Target, a DUF2769 domain-containing protein: MDVFNTFVRDLKKLPAEERDKIIEEKKTKCICPTCPSYNKCAIVEREKLFCMIGQSFLCISFEEGCKCEDCPIAKEYGLEYKYFCTRGDEKGQRYLNSVWGSTLE

Starting antibody Fv, numbered sequentially along each chain: VH: QVQLVQSGAEVKKPGASVKVSCKASGYTFTDYTIHWVRQAPGQGLEWMGRINPENGETKYAPRLQDRVTMTRDTSTSTVYMELSSLRSEDTAVYYCARFSFYTSEAYWGQGTTVTVSS VL: DVVMTQSPLSLPVTLGQPASISCKSSQSPFFLSSYYGFHWFQQRPGQSPRRLIYKMYKRDSGVPDRFSGSGSGTDFTLKISRVEAEDVGVYYCMQFFQKLPTFGQGTRLEIK

Backbone model:
Amino acid sequence: MDVFNTFVRDLKKLPAEERDKIIEEKKTKCICPTCPSYNKCAIVEREKLFCMIGQSFLCISFEEGCKCEDCPIAKEYGLEYKYFCTRGDEKGQRYLNSVWGSTLE
Amino acid sequence: QVQLVQSGAEVKKPGASVKVSCKASGYTFTDYTIHWVRQAPGQGLEWMGRINPENGETKYAPRLQDRVTMTRDTSTSTVYMELSSLRSEDTAVYYCARFSFYTSEAYWGQGTTVTVSS
Amino acid sequence: DVVMTQSPLSLPVTLGQPASISCKSSQSPFFLSSYYGFHWFQQRPGQSPRRLIYKMYKRDSGVPDRFSGSGSGTDFTLKISRVEAEDVGVYYCMQFFQKLPTFGQGTRLEIK
């Protein structure tokens, strides 16, 4: 089981307040605020960590460049995708790729 | 002291347009997104769209995107929602709201009743 | 589009008794998406809507601790541990699981 799937499964076992603390700690390491696609709306709304939380609902509509490949969180958890802010979280993108990218199955 | 104050009730005929205003006070207007939500009589809530007051960028519900326009005037701290080609089913109370999905802050305007009748 | 189906649509409750409102989504969201993308709103008679719960379980500012939210998979629940007279109104769930927000059809809570 890879590092990302293990982390998600361990989070599901925790009380909600402990999950929130861990997620808030990951947000401090998140480099999305430095990304070309990031904007002032996202700063004010405190949107970040899209790789785990899911796509930007309110603020980010355009793909203007992506720094996820350089992100410490992406490296730590072996994240395989990018543009999480517009395309959805890592698990969602893995699922979509397994369904649609596996057209011969 | 955050307040969102909306314009008064409107009565319109089918095919006309309506423009509802929402004046914000008690905070830095350009820092927060404003949402529009409507409620038809006896019906639930429907999200219409939102506007970023800093740059005017909008996102609309797909069912309404051909008929809805949201704008703002930073000099008066006011956002506007305009709905064109009105139909009887557009009769509703229209709300502006400032809320975040990720934090514990939410503020709503008092609502504006729009009635579309022939 | 994600459809949110609430039950019951009408909920008569005796003062001081618990109440439970269910909301079911038409799509199974990823765990963290449902965690942050699920909210409950209350609309008292003649008033604008008020958010009660965000992040599926977290109470908004000023919301009494008798309100709690939970969920798993496609099933989400709002509970009121002891209904008070001020709780009369319509309750809506709302989702934004990587898609545009949609509301449930509402549950009218009334005192018997």
């Amino acid at each position: 089981m890879d590092v990302f799937n293990t982390f998600v499964r361990d989070l599901k076992k925790l009380p909600a307040e402990e999950r929130d603390k861990i997620i808030e700690e990951k947000k401090t390491k998140c480099i999305c605020p430095t990304c070309p696609s990031y904007n002032k709306c996202a700063i004010v709304e405190r949107e970040k960590l899209f790789c785990m939380i899911g796509q930007s609902f309110l603020c980010i509509s355009f793909e203007e460049g992506c720094k996820c490949e350089d992100c410490p969180i992406a490296k730590e958890y072996g994240l395989e995708y990018k543009y999480f802010c517009t395309r959805g979280d890592e698990k969602g993108q893995r699922y979509l790729n397994s369904v649609w990218g596996s057209t011969l199955e | 002291q955050v307040q969102l104050v909306q314009s008064g009730a409107e009565v319109k005929k089918p095919g006309a347009s309506v423009k509802v205003s929402c004046k914000a006070s008690g905070y830095t207007f350009t820092d927060y997104t404003i949402h529009w939500v409507r409620q038809a009589p006896g019906q639930g809530l429907e999200w219409m769209g939102r506007i970023n007051p800093e740059n005017g960028e909008t996102k609309y519900a797909p069912r309404l995107q051909d008929r809805v326009t949201m704008t703002r005037d930073t000099s008066t701290s006011t956002v506007y929602m305009e709905l064109s080609s009105l139909r009887s089913e557009d009769t509703a109370v229209y709300y502006c709201a400032r809320f975040s999905f990720y934090t514990s802050e939410a503020y709503w305007g008092q609502g504006t009743t729009v009635t579309v009748s022939s | 589009d994600v459809v949110m189906t609430q039950s019951p649509l009408s909920l008569p409750v005796t003062l001081g008794q618990p109440a439970s409102i269910s909301c079911k989504s038409s799509q199974s969201p990823f765990f963290l998406s449902s965690y942050y993308g699920f909210h409950w709103f209350q609309q008292r008679p003649g008033q604008s809507p008020r958010r009660l719960i965000y992040k599926m379980y977290k109470r908004d500012s000023g919301v009494p601790d008798r309100f709690s939210g939970s969920g798993s998979g496609t099933d989400f629940t709002l509970k009121i541990s002891r209904v008070e007279a001020e709780d009369v109104g319509v309750y809506y769930c709302m989702q934004f699981f990587q898609k545009l927000p949609t509301f449930g059809q509402g549950t009218r809570l009334e005192i018997k």

All structures and binding outcomes here are predicted, and none is measured.

## Round 1: heavy Y102D

Heavy Y102D, in CDR-H3, gives a better predicted binder and becomes the parent sequence for the next round. The tyrosine rests against target E47, whereas the aspartate forms a salt bridge with target K27 and lies against R46. Pairing with the lysine appears to outweigh repulsion from nearby target E24.

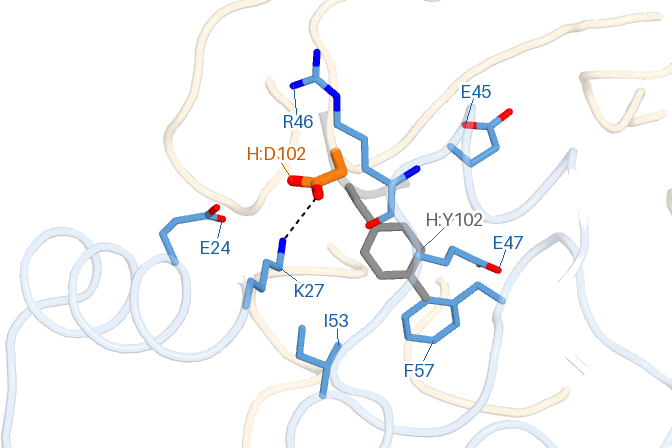
Heavy Y102D, with the old side chain gray, the new one orange, and target residues including E24, K27, R46 and E47 blue. Each close-up shows one of several predicted models, with close polar atoms joined by dashes; some don't hold up in repeat predictions, and the text doesn't count them.

## Round 2: heavy T33N

Heavy T33N, in CDR-H1, ranks worse and is dropped. Both side chains hydrogen-bond to the backbone of target L58, but only threonine also packs against that residue. This loss may matter, as may the lost contacts of heavy F101 with target F57 and light Y36 with target K27.

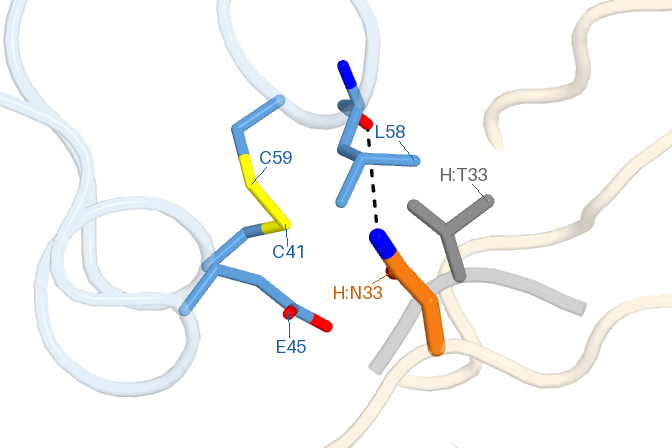
Heavy T33N beside target C41, E45, L58 and C59.

## Round 3: heavy E54D

Heavy E54D, in CDR-H2, leaves the ranking about the same and is not kept. Glutamate only grazes target K40 and C41, and the shorter aspartate grazes K40, so the charge stays and the contact remains marginal.

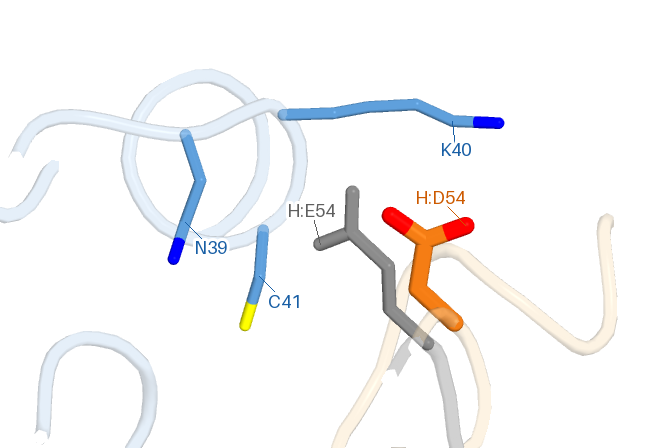
Heavy E54D near target N39, K40 and C41.

## Round 4: light K55H

Light K55H, in CDR-L2, makes a poorer predicted binder, so lysine stays. It forms salt bridges with target D20 and E24, despite the like charge of K27 nearby. Histidine, shorter and mostly neutral, holds no lasting contact, suggesting that this acidic patch favors a long, positive side chain.

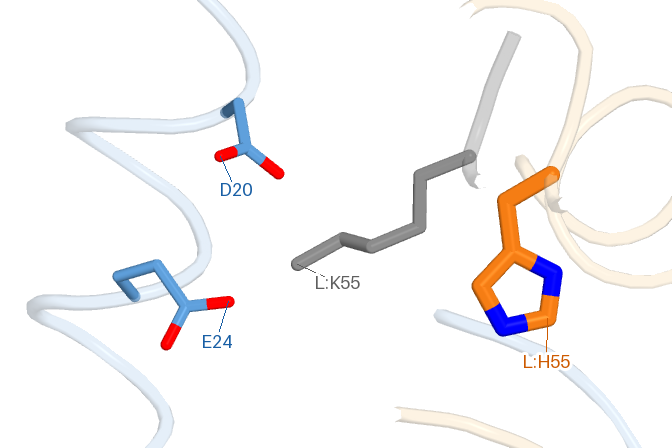
Light K55H opposite target D20 and E24.

## Round 5: heavy E57Y

Heavy E57Y, in CDR-H2, ranks level with the parent sequence, which stands. Glutamate lies against target S61 and F62, and tyrosine against F62 alone. An aromatic partner for that phenylalanine brings no evident advantage.

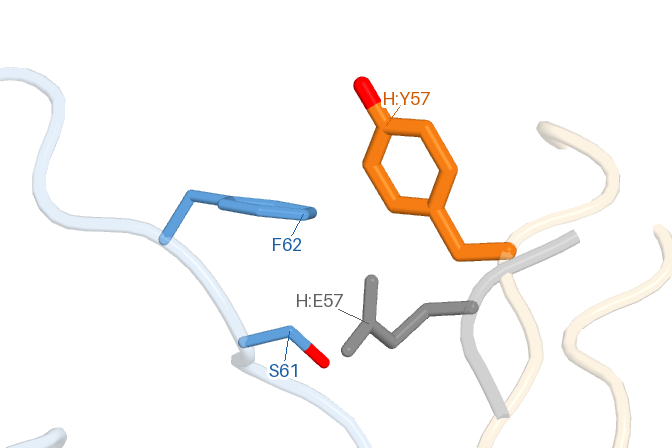
Heavy E57Y next to target S61 and F62.

## Round 6: heavy D102T

Heavy D102T ranks far worse and is discarded. The complex cannot be modelled reliably, so the threonine's contacts are unknown. Losing the salt bridge to target K27 is probably only part of the cause, since the original uncharged tyrosine supports a bound pose. Threonine may offer neither the charge of aspartate nor the reach of tyrosine.

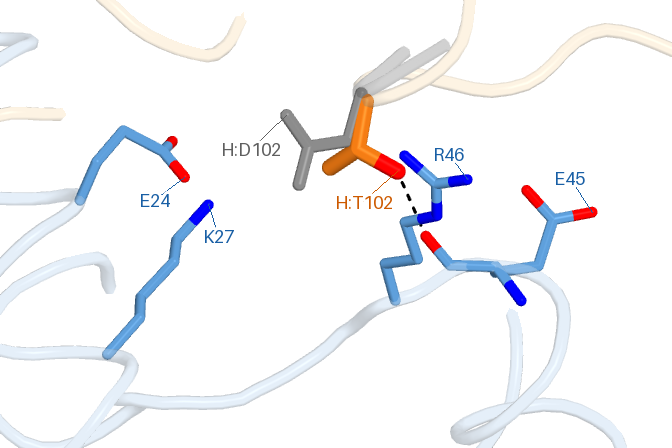
Heavy D102T with target E24, K27, E45 and R46.

## Round 7: heavy N52W

Heavy N52W, in CDR-H2, is a comparable predicted binder and is not adopted. Asparagine skims target N39, C41 and C59, while tryptophan settles against K40, C41 and V44. Heavy T33 and K59 also gain hydrogen bonds to the target. The contacts do not explain why this brings no gain.

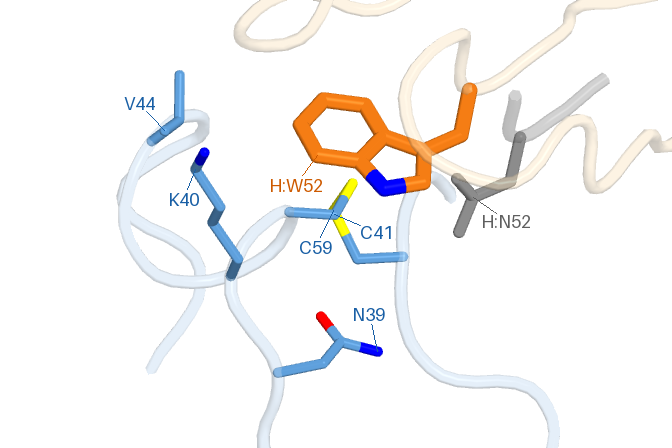
Heavy N52W among target N39, K40, C41, V44 and C59.

## Round 8: light K99Y

Light K99Y, in CDR-L3, ranks about the same, and lysine remains. It only brushes target Q55, and tyrosine finds no consistent partner. Elsewhere, a hydrogen bond gained by heavy R50 may offset one lost by light Y36.

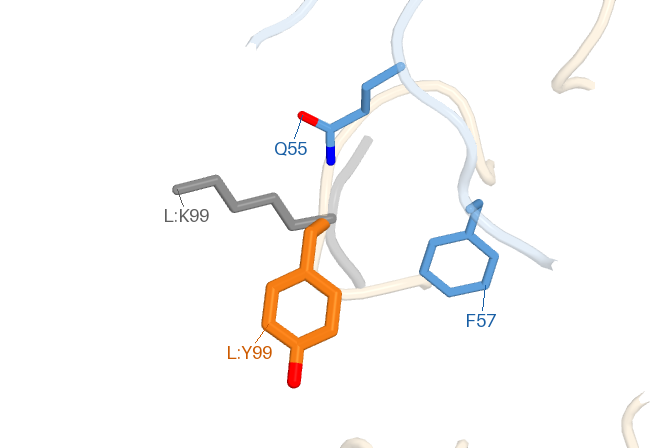
Light K99Y near target Q55 and F57.

## Round 9: light Y35E

Light Y35E, in CDR-L1, ranks better and joins the parent sequence. Tyrosine lies across target R19 and D20, while glutamate forms a salt bridge with R19. Matching this helix residue's charge is the likely benefit, perhaps helped by a new backbone hydrogen bond between light S33 and target I53.

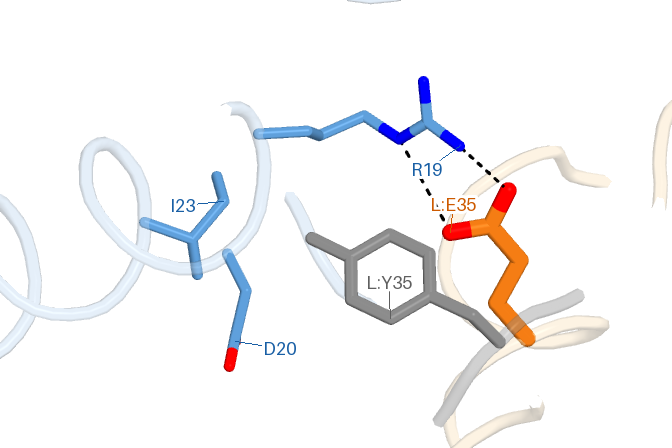
Light Y35E facing target R19, D20 and I23.

## Round 10: heavy T33K+F99H

Heavy T33K+F99H, in CDR-H1 and CDR-H3, yields a far poorer predicted binder, and neither substitution is kept. Both original residues make glancing contact with target E45, which might seem to invite a positive charge. No reliable pose emerges, however, and the damage cannot be assigned to either substitution.

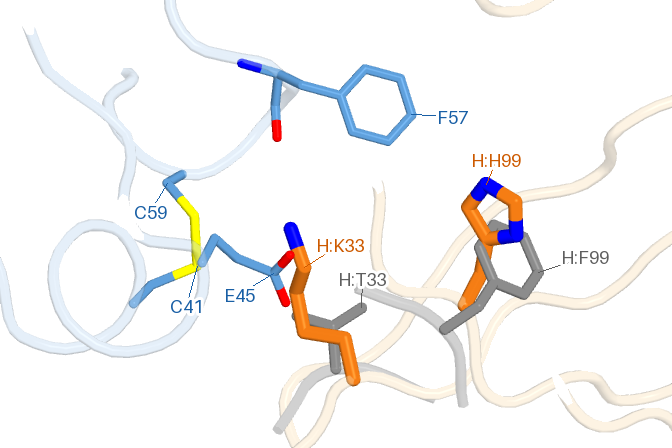
Heavy T33K+F99H with target C41, E45, F57 and C59.

## Round 11: heavy N52F+E54D

Heavy N52F+E54D is a better predicted binder, and both substitutions carry forward. Faint CDR-H2 contacts become closer ones: phenylalanine presses against target C41, and aspartate lies along target K40 and forms a salt bridge with it. On an earlier parent sequence, E54D alone changes little, as does tryptophan at heavy 52. The pair may cooperate, but N52F is never tested alone.

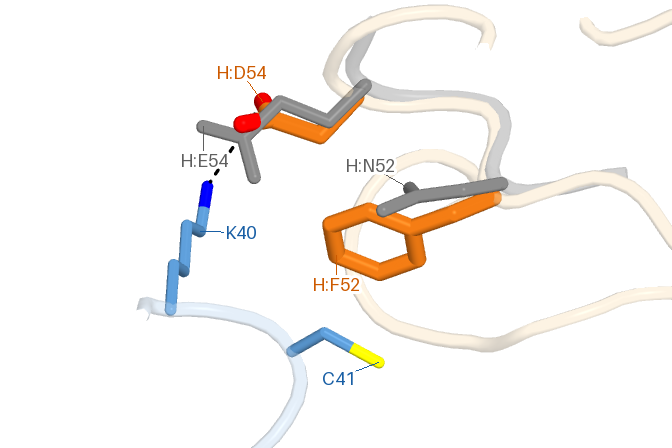
Heavy N52F+E54D beside target K40 and C41.

## Round 12: light S33I

Light S33I, in CDR-L1, ranks worse and is set aside. Serine contacts target F57 and shares a backbone hydrogen bond with I53. Isoleucine trades these for target I23, which light L32 no longer reaches, while light F31 leaves target V8 and L11. The bulkier, branched side chain seems to displace the loop.

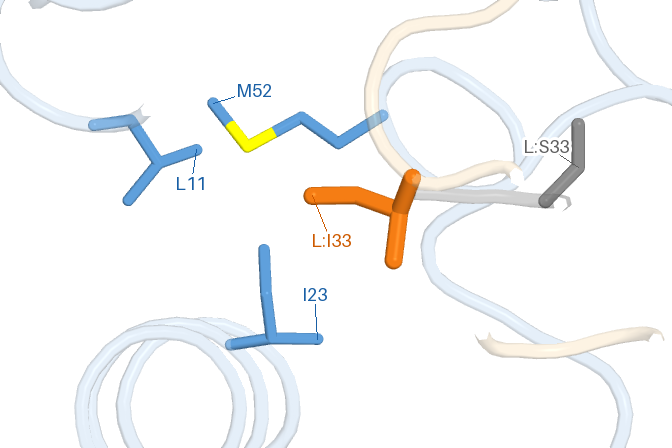
Light S33I near target L11, I23 and M52, with the old binder overlaid on the new pose.

## Round 13: heavy F101Y

Heavy F101Y, in CDR-H3, ranks on a par with the parent sequence and is not retained. The ring keeps target F57 and exchanges L58 for E47, adding a hydrogen bond to the R46 backbone. Hydrogen bonds lost by heavy S100 and light K99 may cancel that gain.

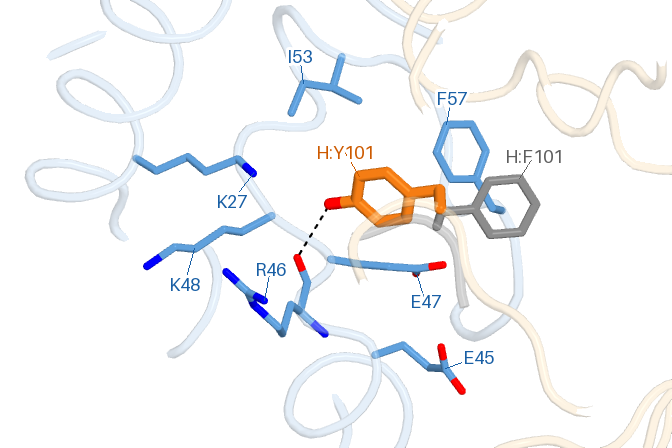
Heavy F101Y among target residues including R46, E47 and F57.

## Round 14: heavy F101S

Heavy F101S is a poorer predicted binder, so phenylalanine stays. Serine still touches target F57 but loses L58, and heavy S100 and light K99 again lose their hydrogen bonds. Tyrosine tolerates these same losses, which suggests that a large ring can find compensating contacts where serine cannot.

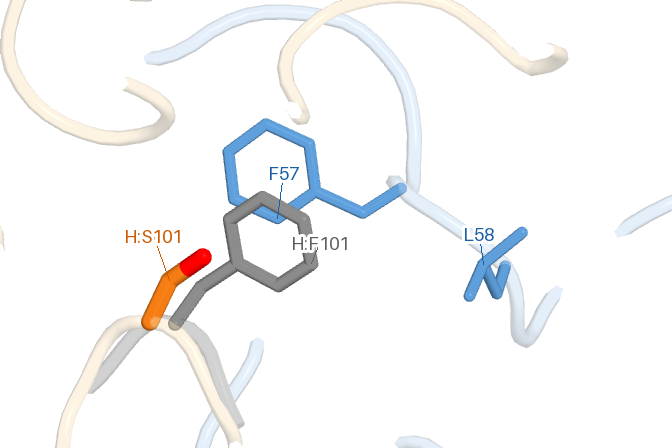
Heavy F101S next to target F57 and L58.

## Round 15: light P29W

Light P29W, in CDR-L1, makes little difference to the ranking and is left out. Proline rests on target Y95, and its backbone hydrogen-bonds to K91. Tryptophan has no stable contact, but neighboring light F30 picks up target V8, D89 and K91, possibly making up the difference.

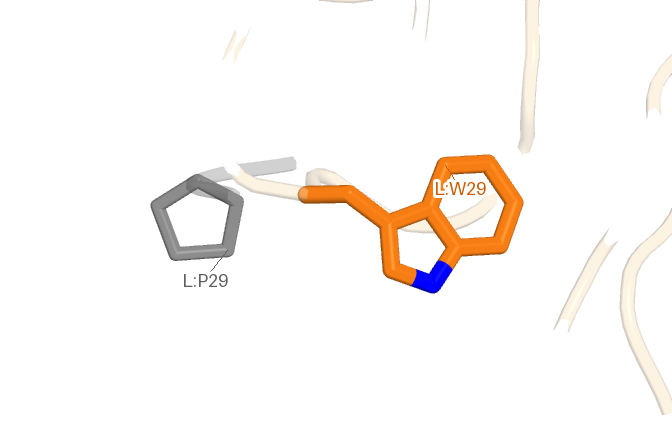
Light P29W, with the old binder overlaid on the new pose and no target residue close enough to draw.

## Round 16: heavy R50Y

Heavy R50Y, in CDR-H2, is a similar predicted binder, and the parent sequence is unchanged. Arginine hydrogen-bonds to the backbone of target L58, while tyrosine leans against that leucine. Exchanging the polar contact for packing appears to be an even trade.

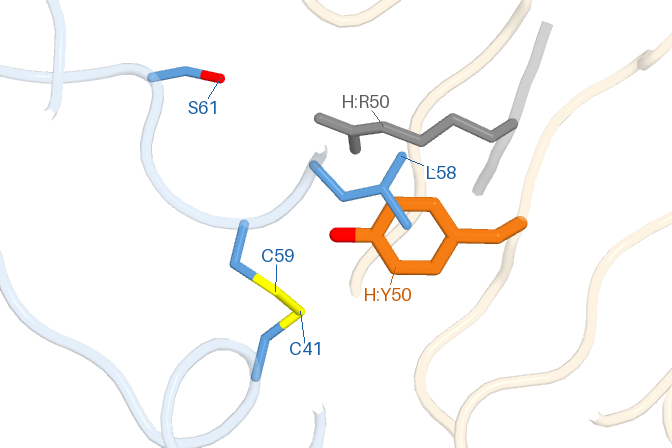
Heavy R50Y near target C41, L58, C59 and S61.

## Round 17: light F31Y

Light F31Y, in CDR-L1, ranks worse and is rejected. Phenylalanine nestles among target F4, F7, V8, L11, M52 and K91. Tyrosine retains only V8 and L11 from that set and turns to target K12, hydrogen-bonding to its backbone. The largely nonpolar pocket probably accommodates a hydroxyl poorly.

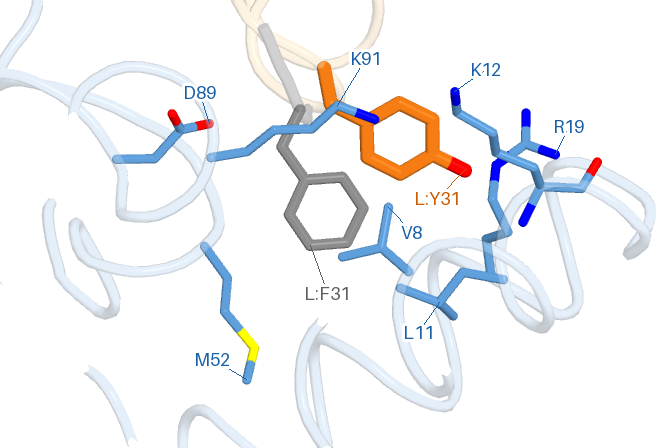
Light F31Y among target residues including V8, L11, K12 and M52.

## Round 18: heavy R50W

Heavy R50W ranks better and is kept. Tryptophan gives up arginine's hydrogen bond to the target L58 backbone and spans both L58 and C41. Heavy H35 also gains contact with target L58, and heavy T33 with target E45. Since tyrosine here packs only against L58 and changes little, the broader ring plausibly fills the space better.

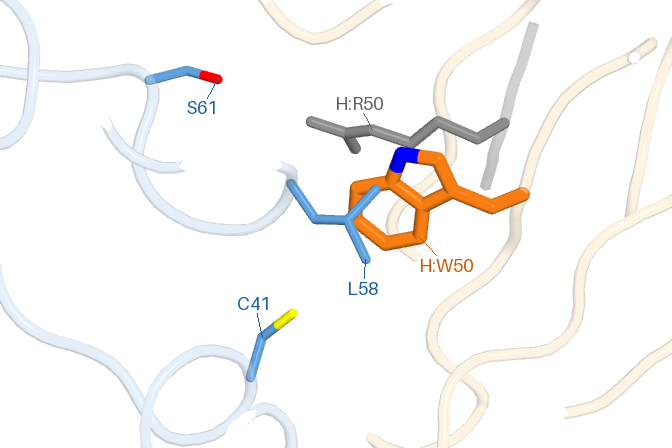
Heavy R50W beside target C41, L58 and S61.

## The resulting design

The best design combines heavy R50W+N52F+E54D+Y102D with light Y35E and is a far better predicted binder than the start.

Final sequence: VH: QVQLVQSGAEVKKPGASVKVSCKASGYTFTDYTIHWVRQAPGQGLEWMGWIFPDNGETKYAPRLQDRVTMTRDTSTSTVYMELSSLRSEDTAVYYCARFSFDTSEAYWGQGTTVTVSS VL: DVVMTQSPLSLPVTLGQPASISCKSSQSPFFLSSEYGFHWFQQRPGQSPRRLIYKMYKRDSGVPDRFSGSGSGTDFTLKISRVEAEDVGVYYCMQFFQKLPTFGQGTRLEIK

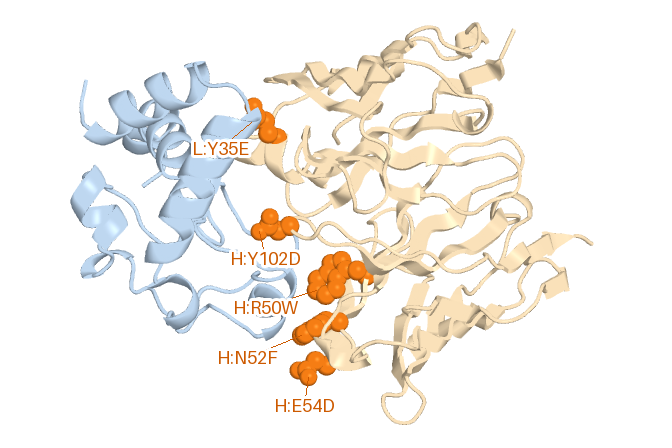
The final complex, with the target pale blue, the binder pale orange and side chains that differ from the start as orange spheres.

## What the target wants

The predictions favor aromatic side chains around the target's loop residues C41, F57 and L58, supplied by heavy W50, F52 and F101 and light F96. On the target's helices, they favor nonpolar light F31 against V8 and L11, and light L32 against I23, M52 and I53.

Around these patches, they favor matched charges. Heavy D102, heavy D54 and light E35 pair with target K27, K40 and R19 respectively, although the gain with D54 appears only alongside heavy F52. Light K55 supplies a positive charge for target D20 and E24.

They also favor keeping compact heavy T33 and light S33. Choices to avoid are a hydroxyl on light F31, histidine at light 55, serine at heavy 101, and especially heavy D102T or T33K+F99H. Added aromatic bulk at heavy 57, light 29 or light 99 brings no predicted benefit.